# Minibinder variants against a bacterial nucleotidyltransferase family protein

The target is a nucleotidyltransferase family protein from Bacteria.

Target sequence: MAIPPIQDDLREFLRLLGAKGARFLLVGGYAVNYYGYVRATGDMDVWVGPSAENAERVAAAIREFGFDVPELSPELFTDPDAVVRMGERPFRIEVLTTISGVAFDECYEKRVVEHLGDTEVPFISLDHLKTNKRAAGRPKDRADVHELSARRRRRTP

Starting minibinder: SIEELLPRAVARITAVMREIVREGVSEEEAQRRDDAAKREVRRRYGFRAKALSLYRVMRGGRVRYYYAALLKMGEKAFLFLIPVG

Co-folded model of the target and the binder:
């Protein structure tokens, strides 16, 4: 099983997170695509561990990525009410500290790590992705859960 | 709702910042347009712009322009880092 292509700038961001030792997970549409055949979304959703130490590492990665700006404060990455968005579709990155229904440390322990060259790409597990989508509860999220359950064997219908 | 209003606020700020870069206006004129955009998004969409700055960055052998906007509504905070040039 291979992950879908990730645009070079987005891949570089993931590499920088890894190089700084930041803990993170790919969630949302990229994770749905990894486990199924759902069409690609416009955002790469990155869920970061909300500890102060990890927040510093995430901020450092974003600065090296090219956004060395005073508006970027590490406190944004411990704040459950803050969202950081970089770039524009189709190459937009969204950085989150919380998602519905799941806790970061538990999901991180169960992560599915893929490799794209020298870049580690850690995904939320399928079970935790479904838990997250059920807790979010929007019609689109319920459709994703249904699709992920049905699409597990899609490669050989 | 925030989901409906935020994209509109961001689109308006992005348009203003792109005009500033495209026209090459003076720093004084850029500041005046920044201030007007901040007032507009607060009035129309309810977001306080805590910071709005334009940055010139060398990346991949090219000059690129980005803006950074920190918008708040209630407890929610949104930082946008968007290319404009």

All structures and effects on binding described here are computed predictions that have not been tested by experiment.

## Binder strand 3

The mutation F80W ranks lower than the starting design, which serves as the first parent. Binder F80, in strand 3, rests against target R85, and tryptophan keeps that contact while also reaching target R92. The added reach brings no benefit, and the contacts do not explain the decline.

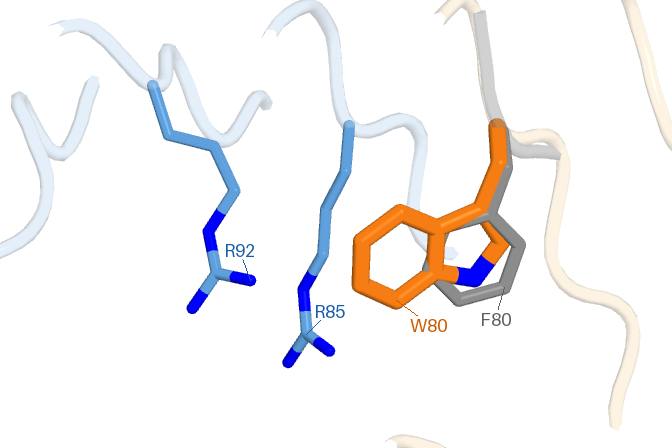
F80W beside target R85 and R92, with the old side chain in gray, the new one in orange and target residues in blue. Only one of the repeated predictions is pictured each time, with dashes for its possible hydrogen bonds; the text counts only contacts that most of the models share.

L79Y ranks far lower than the parent. Binder L79 has two roles: its backbone hydrogen-bonds to the backbone of target V83 and R85, and its side chain nestles among target E71, L72, L76 and V84. The tyrosine variant cannot be placed reliably on the target, possibly because a long, rigid ring with a hydroxyl fits this largely nonpolar site poorly.

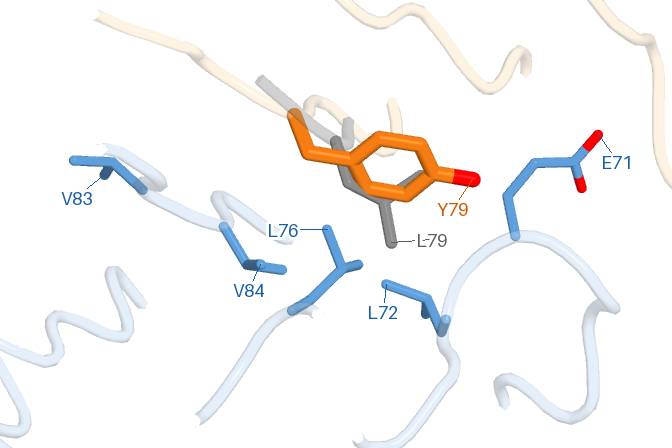
L79Y with target E71, L72, L76, V83 and V84.

At the same position, L79H ranks lower, and its binding arrangement is also uncertain. Histidine is smaller than tyrosine, but both are flat and partly polar, which suggests that the site prefers an aliphatic side chain. L79 is retained.

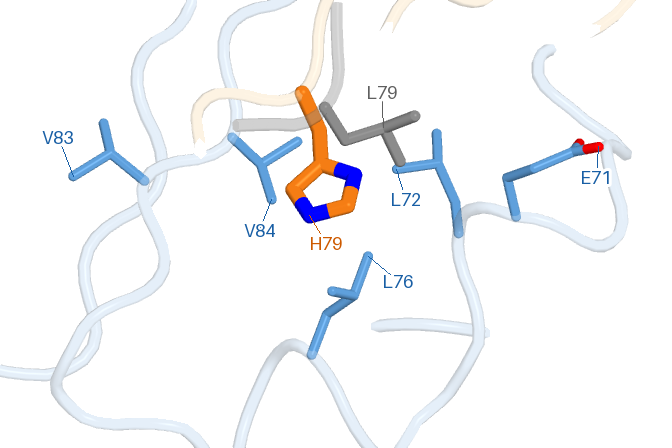
L79H amid target E71, L72, L76, V83 and V84.

## The binder sheet around target E71 and V83

S53N ranks higher and becomes the parent. At this position in binder strand 1, serine and asparagine both hydrogen-bond to E71 in a target loop. The partner is unchanged, so the gain may come from the longer amide meeting the carboxylate at a better distance or angle.

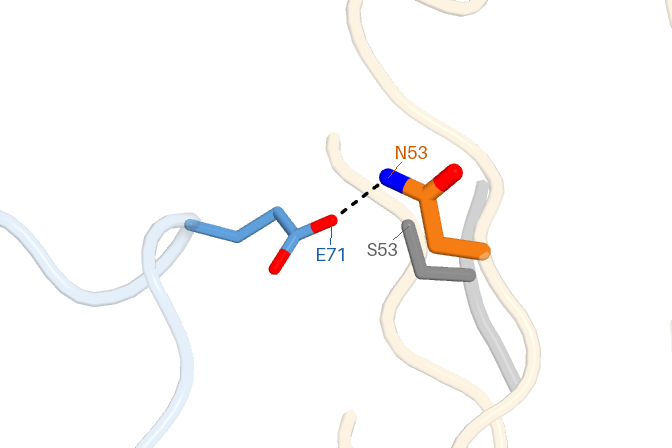
S53N next to target E71.

Changing that asparagine to leucine, N53L, gives a variant that ranks far lower. Leucine is similar in size but cannot donate a side-chain hydrogen bond to target E71, and no dependable model of the complex emerges. Taken together, the residues tried here point to a need for a hydrogen-bond donor, and N53 is carried forward.

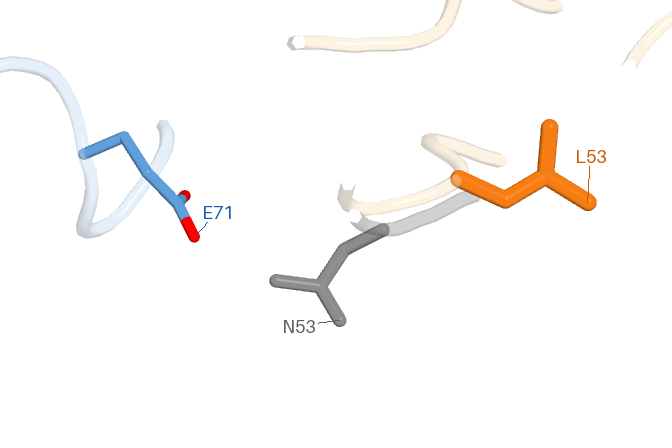
N53L next to target E71.

A68L also ranks far below the parent. In binder strand 2, the methyl group of A68 lies against target E71, whereas with leucine the binder's placement is unresolved. A plausible reading is that the target loop comes too close to the sheet to admit a larger side chain.

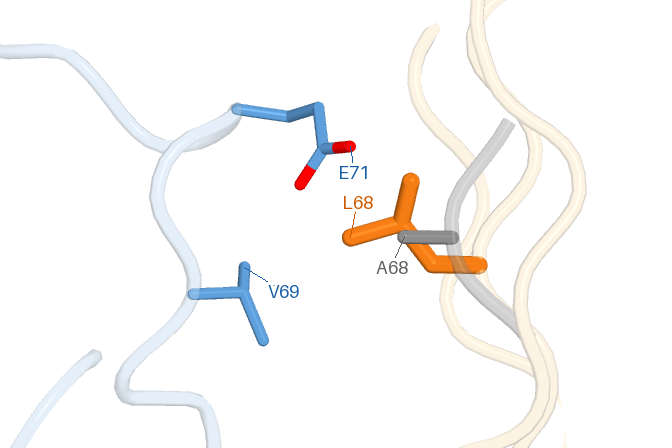
A68L with target V69 and E71.

With F78Q, the design ranks much lower. Binder F78, in strand 3, makes a nonpolar contact with target V83 alongside the paired backbones. The glutamine variant has no well-defined bound position, and a flexible polar amide is probably a poor substitute for the ring covering that valine.

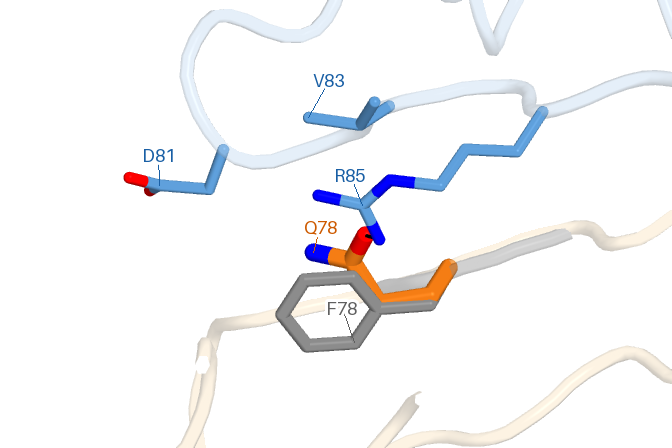
F78Q with target D81, V83 and R85.

The A51W variant ranks far lower. Binder A51, in strand 1, touches target E71 as binder A68 does, and enlarging it likewise leaves the complex uncertain. The indole may crowd the target loop that binder N53 and Y55 hold through hydrogen bonds. The parent still carries only S53N.

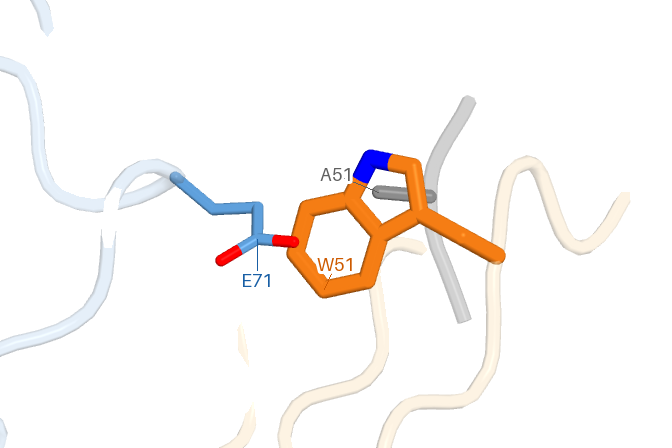
A51W beside target E71.

## Contacts near target A82 and F67

A77T ranks far higher, making S53N/A77T the parent. In binder strand 3, threonine keeps the same partners as alanine, forming backbone hydrogen bonds with target D81 and V83 and leaning on target A82. The contacts therefore do not account for the large gain. One possibility is that threonine, a β-branched residue that favors extended backbones, steadies the strand in the shape needed for pairing.

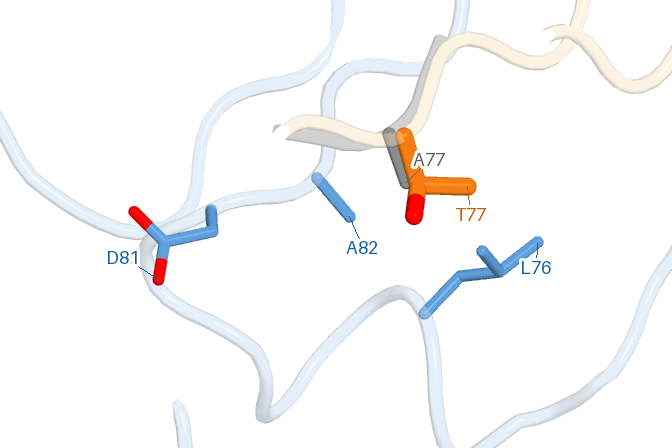
A77T with target L76, D81 and A82.

Against this new parent, L81F ranks lower. Binder L81 sits against target F67 and M86 while its backbone pairs with target R85 and G87. Phenylalanine preserves these interactions and extends to target V69 and V84. Elsewhere, binder V57 meets target G66 and F67, and binder R59 forms a salt bridge with target D9.

There are losses too: binder Y55, Y66 and L79 give up their packing against target E71, V69 and L76, respectively. The larger ring may shift the sheet on the target, gaining contacts at the expense of better-fitting ones. Leucine stays.

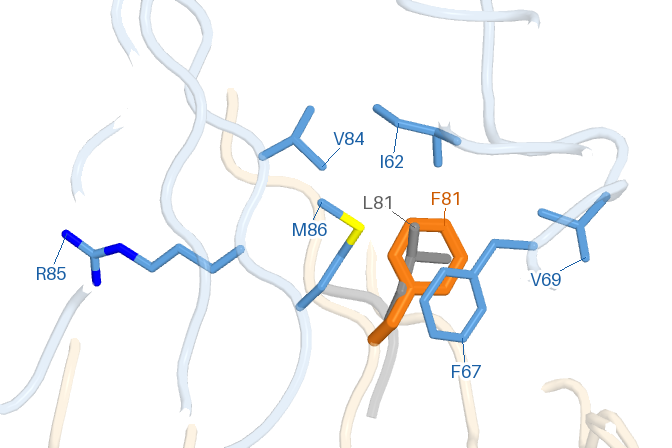
L81F among target I62, F67, V69, V84, R85 and M86.

R59Y ranks below the parent as well. Binder R59, in strand 1, forms a salt bridge with target D9 in the starting design, but in the current parent it lies against target G66. Tyrosine makes no persistent contact with the target. Losing the arginine's flexible reach or its charge could explain the drop, and the mutation is not kept.

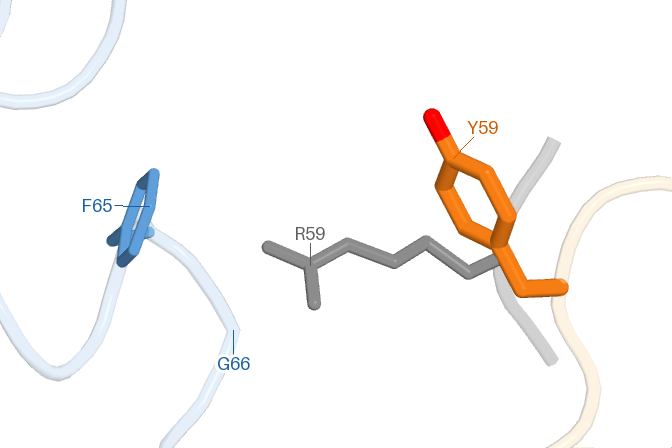
R59Y with target F65 and G66.

## Binder helix 1 and strand 3

P7D ranks higher and joins S53N/A77T in the parent. The proline in binder helix 1 has no lasting target contact, whereas aspartate forms a salt bridge with target R89. Another salt bridge appears between binder E3 and target R85. Negative charge suits this arginine-rich part of the target, and removing a proline may also let the helix adopt a more regular shape. This variant does not separate the two effects.

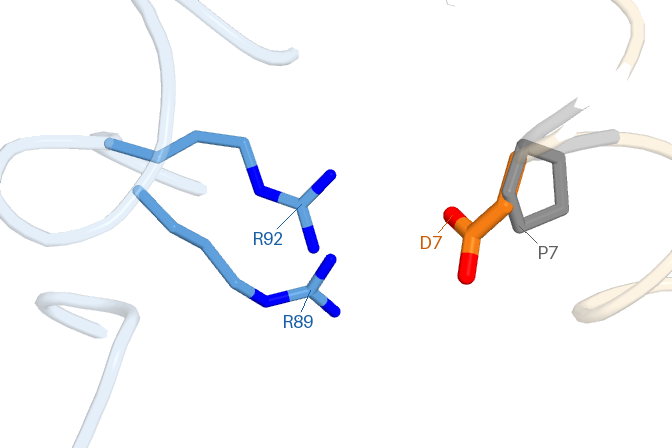
P7D with target R89 and R92.

F78S ranks far lower than the updated parent. Where binder F78 covers target V83, serine only grazes target V83 and R85, and a new salt bridge from binder D7 to target R92 does not compensate. Both polar replacements at position 78 fare badly, which supports a need for substantial nonpolar surface there.

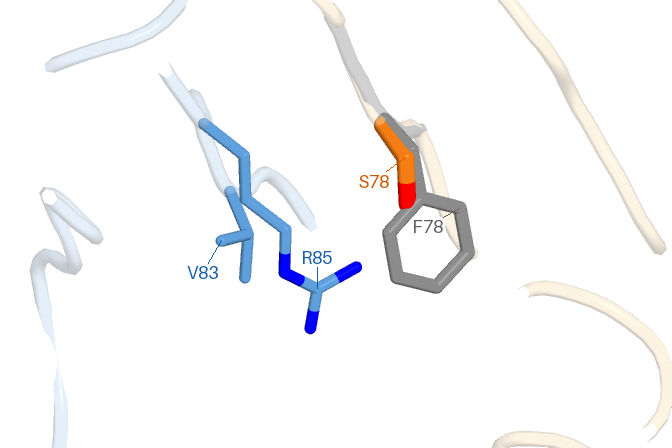
F78S beside target V83 and R85.

Introducing L81E leaves the design ranked much lower. Glutamate retains the leucine's contacts with target F67 and M86 and the backbone pairing with target R85 and G87, but it places a charge in nonpolar surroundings, where shedding water is likely to be costly.

The surrounding interface also changes. Binder A68 picks up target F67 and V69, and binder L79 reaches target F67. Meanwhile, binder Y55 loses both its hydrogen bond and its packing with target E71, and binder D7 loses its salt bridge with target R89. Both replacements of L81 thus disturb binder Y55, suggesting that leucine helps seat the wider sheet.

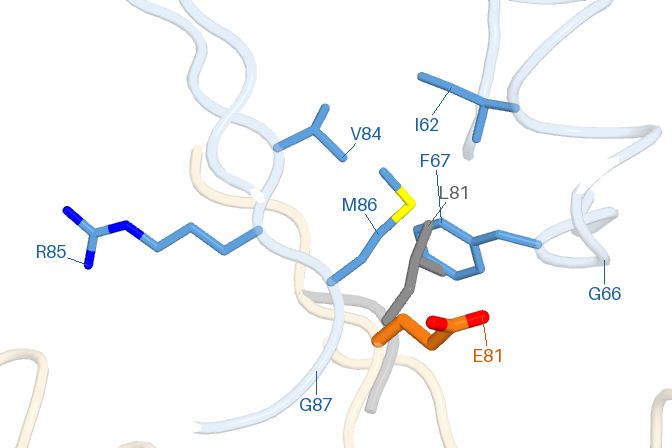
L81E among target I62, G66, F67, V84, R85, M86 and G87.

L6Y ranks far lower, so the parent is unchanged. Binder L6, in helix 1, only brushes target R85, and tyrosine has no consistent target contact. Binder D7 gains a salt bridge with target R92 and binder F78 meets target R85, while the salt bridge between binder K76 and target D81 disappears. These exchanges do not clearly explain so large a decline, which might instead reflect altered packing of the helix within the binder.

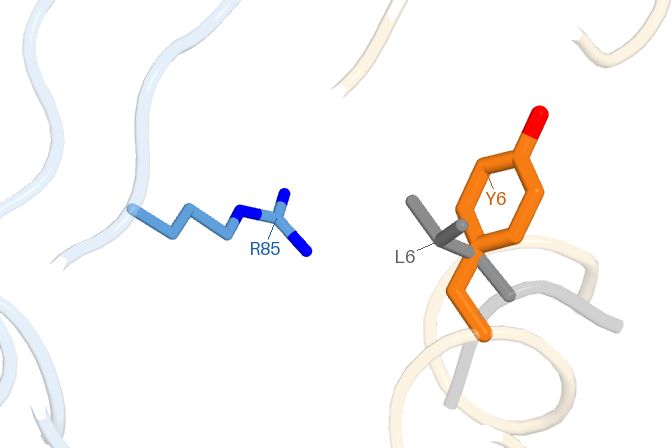
L6Y with target R85.

## The whole interface

The highest-ranked design is P7D/S53N/A77T. It ranks far higher than the starting design, and its interface is predicted with confidence.

Final minibinder: SIEELLDRAVARITAVMREIVREGVSEEEAQRRDDAAKREVRRRYGFRAKALNLYRVMRGGRVRYYYAALLKMGEKTFLFLIPVG

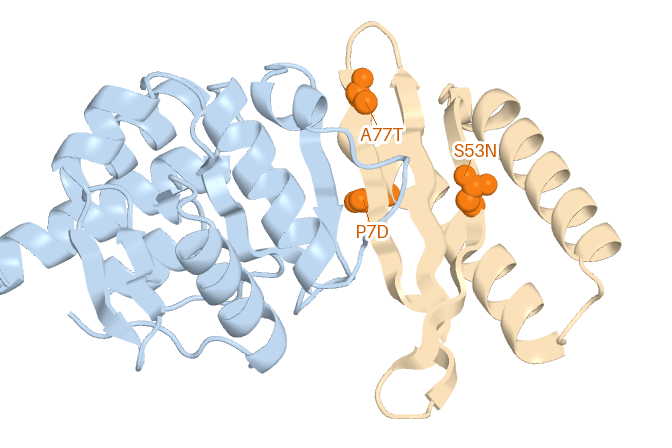
The final complex, with the target in pale blue, the binder in pale orange and the side chains of P7D/S53N/A77T as orange spheres.

The predictions favor a binder that pairs a strand with target residues D81 to G87, using the backbone of binder positions 77, 79 and 81. Along this binder strand, threonine is much preferred to alanine at 77, and leucine is the best residue tried at both 79 and 81. Phenylalanine is favored at 78, over target V83, and at 80, against target R85.

Around target E71, the favored binder has small side chains at 51 and 68 and hydrogen-bond donors at 53 and 55. Asparagine is the best residue tried at 53, while the role of Y55 is inferred from its contacts. At the edges, the models favor aspartate at binder position 7, facing target R89, and retention of binder L6 and R59. Binder E3, R18 and K76 add modeled salt bridges with target R85, E88 and D81, respectively, although no variant mutates them.

The predictions disfavor bulk at binder positions 51 and 68, loss of the donor at 53, polar residues at 78, negative charge at 81, tryptophan at 80, and the aromatic replacements tried at 6, 59, 79 and 81. Additional contacts alone do not ensure better predicted binding, and the favored side chains are those whose size and polarity appear to suit their site while preserving the strand pairing and the contacts around target E71.